The target was a DUF503 domain-containing protein from Spongiactinospora, possibly a single domain of the full protein. The site, addressed here by an antibody Fv, comprised the acidic N-terminal loop, the helix following it, and a second helix with its lead-in loop.

Target sequence: MDDMTARDRAHLKALRSTFSDWRIEIVDGRWQAARRTPPTPRHQEQGVAAVLTCEGPLDLAAALTGQVARTAAARSPDIRLPCATACLEDPPPTAN

Starting Fv: VH: QVQLKQSGAELMKPGASVKISCKATGYTSTFQAIEWVKQRPGHGLEWIGEIFPVYRKPNYNEKFKGKATLTADTSSNTAYMQLSSLTSEDSAVYYCARPPEPRRSSSPEDSKSFWGQGTSVTVSS VL: DIQLTQSPASLSASVGETVTITCRASGNVGSSLAWYQQKQGKSPQLLVYNANSLADGVPSRFSGSGSGTQYSLKINSLQPEDFGNYYCQHDRSEPLTFGGGTKLELK

Backbone model:
Amino acid sequence: MDDMTARDRAHLKALRSTFSDWRIEIVDGRWQAARRTPPTPRHQEQGVAAVLTCEGPLDLAAALTGQVARTAAARSPDIRLPCATACLEDPPPTAN
Amino acid sequence: QVQLKQSGAELMKPGASVKISCKATGYTSTFQAIEWVKQRPGHGLEWIGEIFPVYRKPNYNEKFKGKATLTADTSSNTAYMQLSSLTSEDSAVYYCARPPEPRRSSSPEDSKSFWGQGTSVTVSS
Amino acid sequence: DIQLTQSPASLSASVGETVTITCRASGNVGSSLAWYQQKQGKSPQLLVYNANSLADGVPSRFSGSGSGTQYSLKINSLQPEDFGNYYCQHDRSEPLTFGGGTKLELK
Repeated sequence: MDDMTARDRAHLKALRSTFSDWRIEIVDGRWQAARRTPPTPRHQEQGVAAVLTCEGPLDLAAALTGQVARTAAARSPDIRLPCATACLEDPPPTAN
Repeated sequence: QVQLKQSGAELMKPGASVKISCKATGYTSTFQAIEWVKQRPGHGLEWIGEIFPVYRKPNYNEKFKGKATLTADTSSNTAYMQLSSLTSEDSAVYYCARPPEPRRSSSPEDSKSFWGQGTSVTVSS
Repeated sequence: DIQLTQSPASLSASVGETVTITCRASGNVGSSLAWYQQKQGKSPQLLVYNANSLADGVPSRFSGSGSGTQYSLKINSLQPEDFGNYYCQHDRSEPLTFGGGTKLELK
């Protein structure tokens, strides 16, 4: 059963062209983005995620935008950005 | 609370161009599409296309390529449609709309549908 | 392009009656079908999306059904505010298209 709309295809195309460092797919109705290059340990310490899983493209676009900002801030260790998103991140940073 | 406000009615001469604005107020996600629809008596409703304002990427009905140009300005939350080389066939009411996207966000406001009030374009014969 | 054919083109009914409007697609649109109401001089308003889901604020006397190529909008116990035009629309593939409309008039 194909529930993918024309607008879903438009969102997917726009996300892929905008966030080309990520592999973006719809899996079981969820919108997933996986980095093509795994984050470094320093990026992981700054909350940079390897995989995002979201309910929809609007949430994924917002999360990807935040990830770009987080990655840029991680190159400057004195800068930390809030890590709030409506998406599941995998793997999360460890507290210890 | 979300409203789409369109620019006022236009009376145009053949061969001219017109640009219709669609300003979003209230709450909007910049990642959502704004679509455009043409309505003429006897021809029903026709989908012209859509634009995602943050990506500035329009998608057109092939029938309207070359006739309509969709743009957006995210700083003013306004989408635009320009119609070129006007003929009497372009006389219609034009609507902008934010379509429902019920599976695209965890926010319930993002799933709702909103329509502008319409803009009448009349091209003199 | 997928074409949508609505029937009937017009329909007269009394307050309290139940009516059904149909929409036939020239190709499979799955669940990607919506219904809109448009009253004279107003913009369209969404009634049903995904074939059978009511939009926010739409009374439960409205219901959508169907799949594949055959769809229906049913209005139970018509109220005075229900008279106007009704359109189906698909979002399966570009271009999105609308049905030709059904005018629902007070008998």

All structures and binding outcomes here came from computational prediction, and none was measured experimentally. Binder residues are marked HC (heavy chain) or LC (light chain), and unmarked residues belong to the target. Numbering is sequential along each chain. Each trial made one swap in the working design, the best design up to that point.

Trial 1 made HC P99I in CDR-H3, where the proline rested against R7 of the first helix. The swap was predicted to be harmful and was dropped. Isoleucine still met R7, but the salt bridge from HC E50 to that arginine disappeared, suggesting that the branched side chain disturbed the charge pairing nearby.

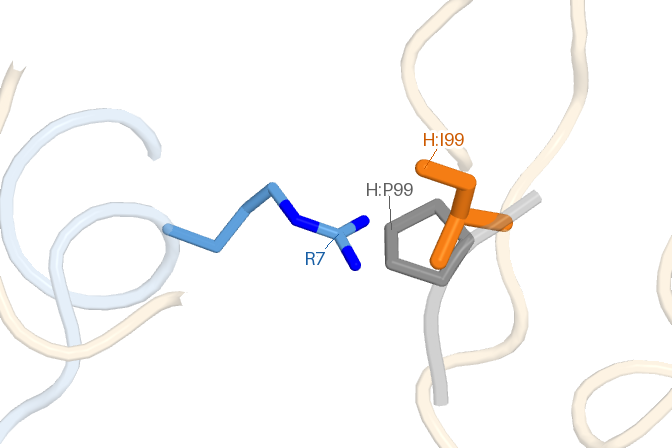
HC P99I beside target R7, with the old side chain gray, the new one orange and the target blue. In every panel, a dashed line is a polar contact in that particular model; some don't hold up in repeat predictions, and the text doesn't count them.

In trial 2, HC R103T replaced a CDR-H3 arginine that formed a salt bridge with D8. It was predicted to be harmless, and the working design stayed as it was. Threonine only brushed D8, E55, G56 and P57, while HC E101 came near the like-charged D8. The bridge therefore seemed dispensable.

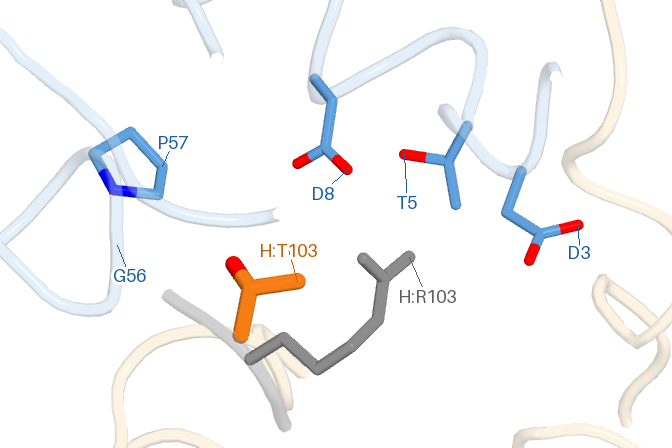
HC R103T with target D3, T5, D8, G56 and P57.

Trial 3 tested HC F31I in CDR-H1, whose ring lay against A61 and A62 of the second helix. Predicted to destabilize the complex, it was discarded. Isoleucine kept no consistent contact, although HC Y55 reached L15 and A61, and HC K57 reached A14. A broad ring probably covered the shallow alanine surface as a shorter side chain could not.

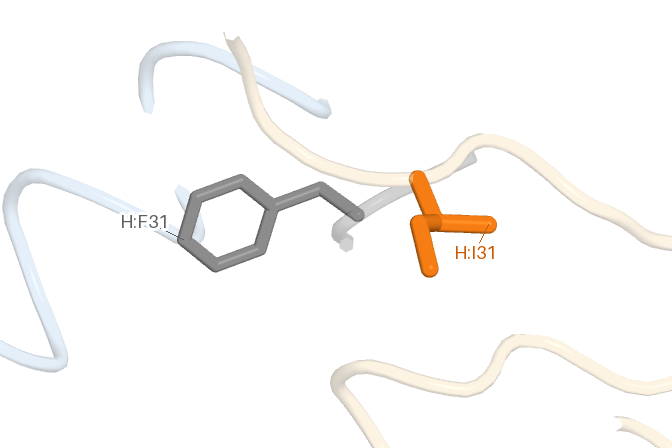
HC F31I, with the earlier binder superimposed on the new pose.

HC A33S, in trial 4, added a hydroxyl to a CDR-H1 alanine that grazed R7. This was predicted to be harmful, so alanine stayed. Serine grazed R7 in the same way, and the contacts did not explain the penalty.

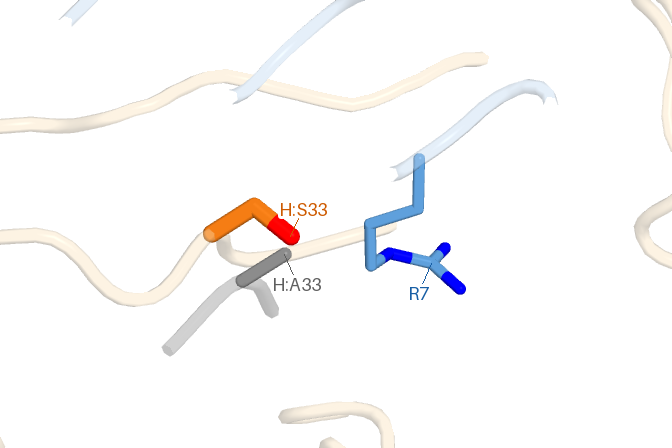
HC A33S beside target R7.

Trial 5 moved to CDR-L3 with LC S93M, at a serine in faint contact with A6. The swap was predicted to leave stability about the same and was not kept. Methionine merely skimmed A6 and R9, so its extra length apparently found nowhere to settle.

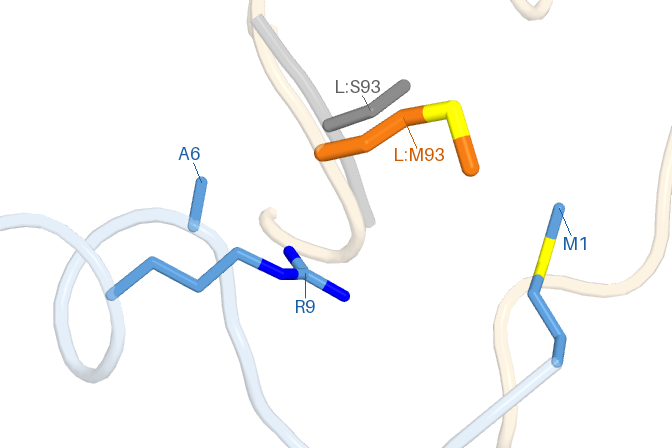
LC S93M with target M1, A6 and R9.

In trial 6, LC L96G removed a CDR-L3 side chain that lightly touched A6 and R7. Its removal was predicted to destabilize the complex, and leucine was retained. Glycine made no lasting contact. Leucine may have helped shape the surface around those residues, or restrained its own loop.

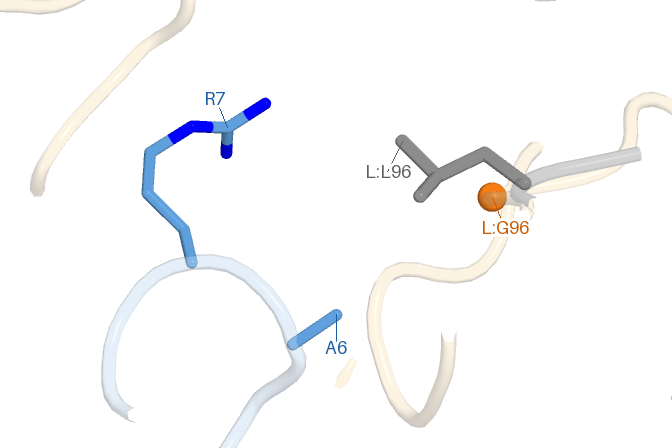
LC L96G beside target A6 and R7.

Trial 7 reversed a CDR-H3 charge with HC R104E. The arginine had hydrogen-bonded to T5, paired with D8, leaned on P57 and bonded backbone to backbone with L58. The reversal was predicted to be harmless but was not adopted. Glutamate lay against G56 and L58 and hydrogen-bonded to the backbone of L58 and D59. These gains may have been offset by its closeness to the D59 charge, the approach of HC E101 to D8, and lost contacts from HC E101 to H11 and HC S106 to D59.

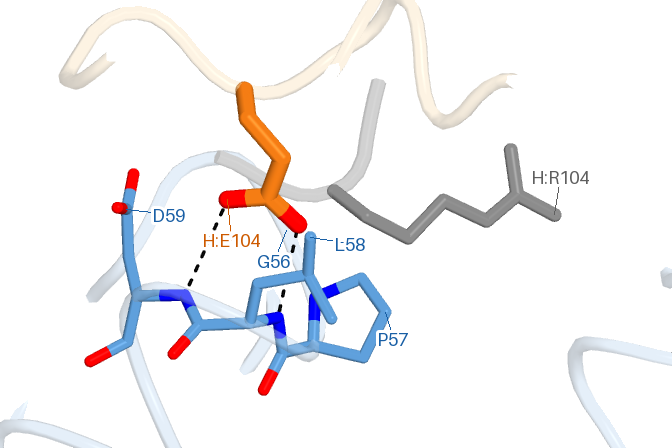
HC R104E with target G56, P57, L58 and D59, the earlier binder superimposed on the new pose.

Trial 8 tried LC L96F, enlarging the leucine at the fringe of A6 and R7. It was predicted to be harmful and was set aside. The ring pressed against both residues, but LC D91 lost its backbone hydrogen bond with A6. Farther off, HC F31 traded A62 for L15, T18 and F19, and HC Y55 left T18. The bulk probably shifted the binder, and together with the glycine result it suggested a preference for medium size.

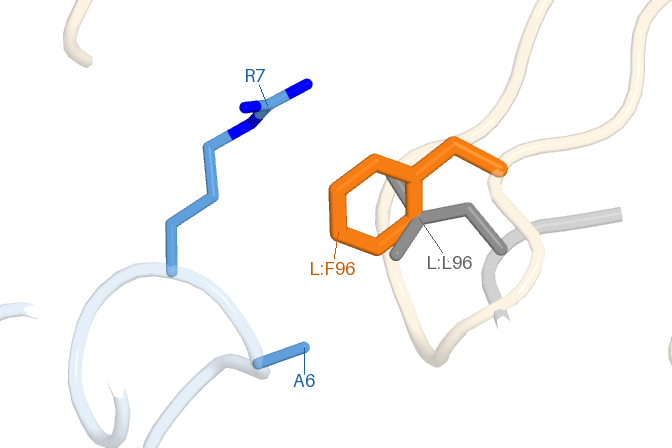
LC L96F beside target A6 and R7.

In trial 9, LC S32N changed a CDR-L1 serine that only skimmed D3, M4 and T5. The swap was predicted to stabilize the complex and entered the working design. Asparagine hydrogen-bonded to the D3 backbone, while HC E101 drew near D8. The longer amide plausibly reached the N-terminal loop more easily than the hydroxyl had.

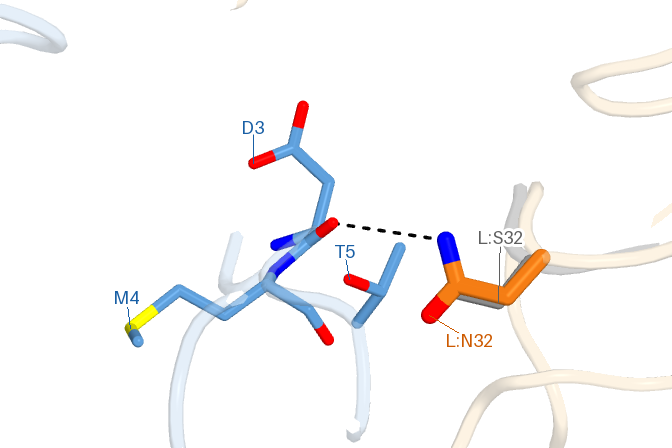
LC S32N with target D3, M4 and T5.

Trial 10 made HC R104G, removing an arginine that now lay against D8 and formed a salt bridge with it. This was predicted to be helpful and was carried forward with LC S32N. Glycine scarcely met E55 and D59, but its neighbors rearranged. HC R103 took over the D8 bridge, HC E101 moved from H11 to P57, HC Y55 gained H11, and HC S106 lost its backbone bond to D59. Since glutamate had brought no gain in the earlier background, the benefit probably came from small size or flexibility more than from removing positive charge.

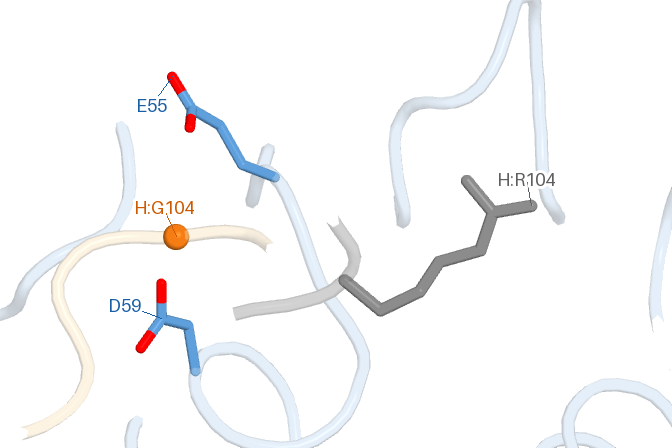
HC R104G with target E55 and D59, the earlier binder superimposed on the new pose.

HC D110Y, in trial 11, replaced a CDR-H3 aspartate resting on L58. It was predicted to destabilize the complex and was rejected. Tyrosine also rested on L58, while HC E101 shifted from P57 toward R7 and H11, and HC Y55 lost H11. The large ring may have undone part of the loop's new arrangement.

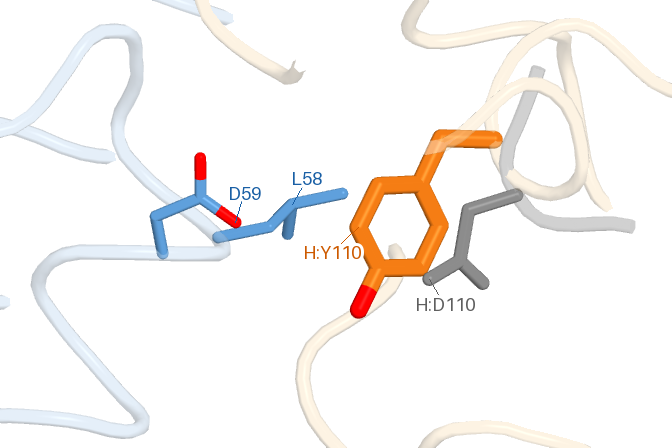
HC D110Y beside target L58 and D59.

Trial 12 introduced HC S29N at a CDR-H1 serine with no regular target contact. No real change in stability was predicted, and serine remained. Asparagine reached L58 while HC Y55 lost H11, possibly an even trade.

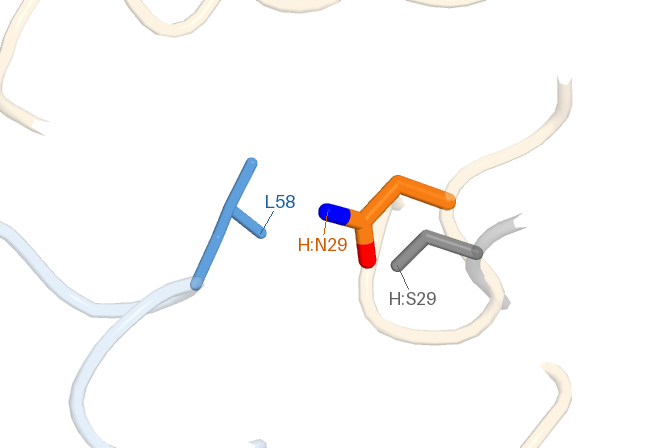
HC S29N beside target L58.

In trial 13, LC D91L replaced a CDR-L3 aspartate that sat against T5, bonded backbone to backbone with A6 and formed a salt bridge with R7. The swap was predicted to be harmless, though it was not kept. Leucine preserved the T5 and A6 contacts without the bridge, and LC S31, LC N32 and LC R92 lost their bonds to D3. Packing and backbone placement seemed to matter more here than charge.

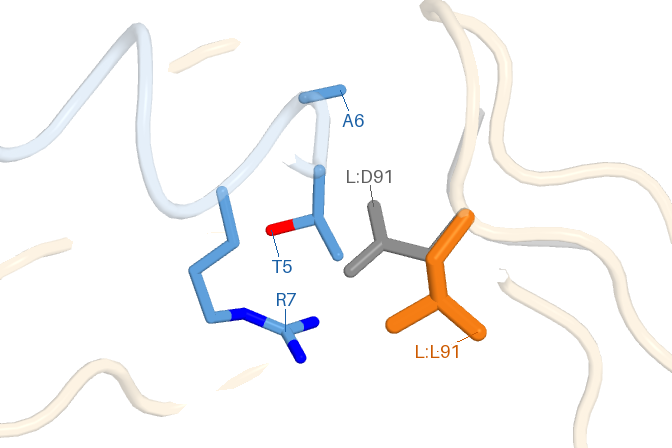
LC D91L with target T5, A6 and R7.

Trial 14 made LC G30Y at a CDR-L1 glycine that brushed D3. Its predicted effect was neutral, leaving the working design unchanged. Tyrosine only grazed D2. The light chain's bonds to D3 again disappeared, while LC R92 gained hydrogen bonds to the backbone of M4 and A6. The target loop could apparently be held in several ways, so the D3 bond might not fully explain trial 9.

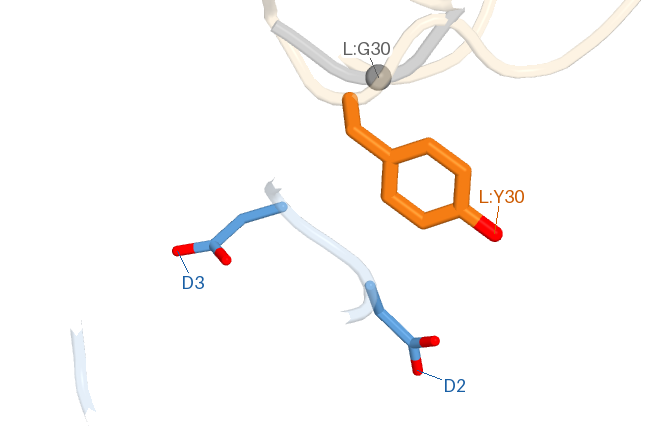
LC G30Y beside target D2 and D3.

With HC Q32S, trial 15 shortened a CDR-H1 glutamine that leaned on L58. This was predicted to be harmless and was not taken forward. Serine hardly reached L58, HC Y55 left H11, and LC R92 moved away from the like-charged R9. Reduced repulsion may have balanced the lost packing.

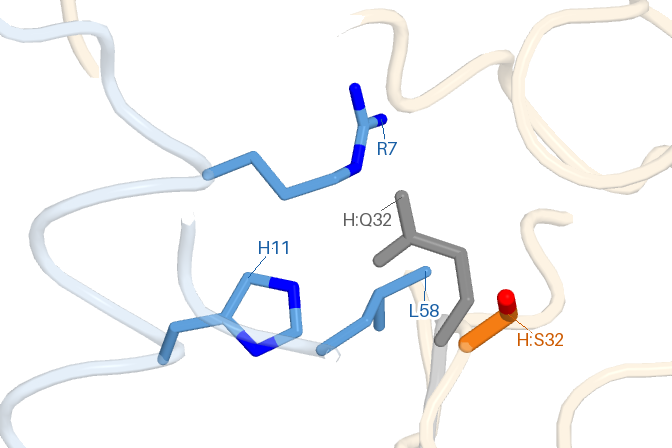
HC Q32S with target R7, H11 and L58.

Trial 16 applied HC R103S to the arginine paired with D8. The complex was predicted to be about as stable as before, and arginine stayed. Serine hydrogen-bonded to D8, HC E101 turned from P57 to R7 and H11, HC Y55 lost H11, and HC S106 lost its bond to D59. As with threonine, the positive charge appeared optional.

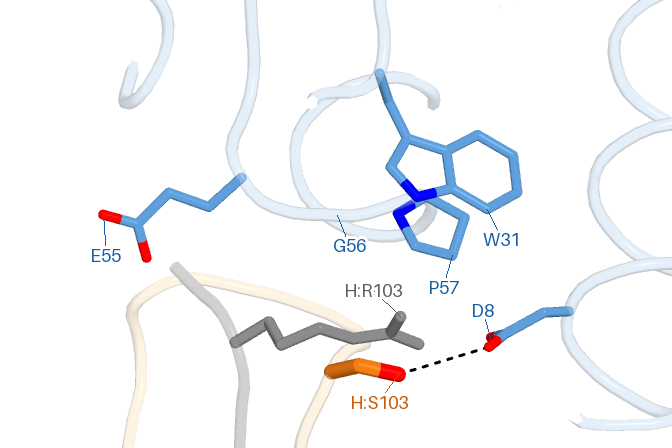
HC R103S with target D8, W31, E55, G56 and P57.

In trial 17, HC E101F replaced a CDR-H3 glutamate that lay against P57 and L58, close to the like-charged D8. The swap was predicted to be severely harmful and was discarded. Phenylalanine retained only L58. Although LC D91 gained contacts with A6 and R7, the salt bridges from HC E50 to R7 and HC R103 to D8 were lost. Despite its apparent conflict with D8, glutamate may have organized a charged region that a bulky nonpolar ring disrupted.

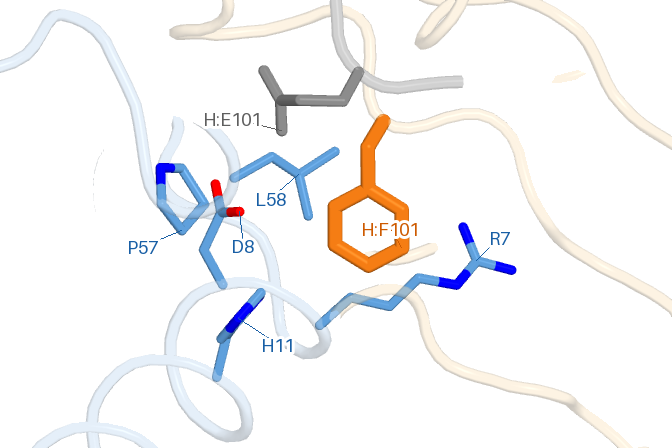
HC E101F with target R7, D8, H11, P57 and L58.

The best design overall combined LC S32N and HC R104G. It was predicted to form a far more favorable complex than the starting Fv, although confidence in its modelled interface was only moderate.

Final Fv: VH: QVQLKQSGAELMKPGASVKISCKATGYTSTFQAIEWVKQRPGHGLEWIGEIFPVYRKPNYNEKFKGKATLTADTSSNTAYMQLSSLTSEDSAVYYCARPPEPRGSSSPEDSKSFWGQGTSVTVSS VL: DIQLTQSPASLSASVGETVTITCRASGNVGSNLAWYQQKQGKSPQLLVYNANSLADGVPSRFSGSGSGTQYSLKINSLQPEDFGNYYCQHDRSEPLTFGGGTKLELK

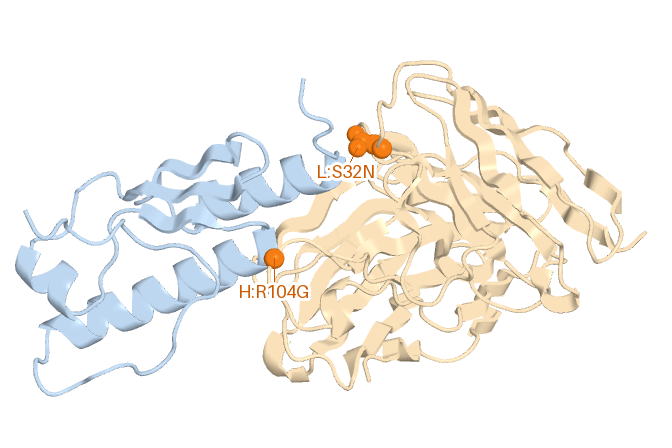
The final complex, with the target pale blue, the binder pale orange and the changes at LC S32N and HC R104G as orange spheres.

The predictions favored an interface centered on R7, with acidic HC E35 and HC E50 pairing with its charge and HC F52 and HC P99 lying against it. Both swaps that broke the HC E50 bridge were predicted to be harmful, whereas the LC D91 bridge could be spared. Aromatic rings covered the helices, HC F31 over A61 and A62 and HC Y55 along H11, A14 and T18, though only the former was tested. Elsewhere the predictions preferred asparagine at LC position 32 facing the N-terminal loop, glycine at HC position 104, glutamate at HC position 101 and a medium-sized leucine at LC position 96.

They disfavored aromatic bulk in place of HC E101, HC D110 or LC L96, glycine in place of LC L96, isoleucine in place of HC F31 or HC P99, and serine in place of HC A33. The swaps tried at HC S29, HC Q32, HC R103, LC G30, LC D91 and LC S93 were tolerated without gain. Overall, the predictions favored modest polar reach toward the N-terminal loop and an uncrowded CDR-H3, with the heavy chain's acidic setting for R7 left intact.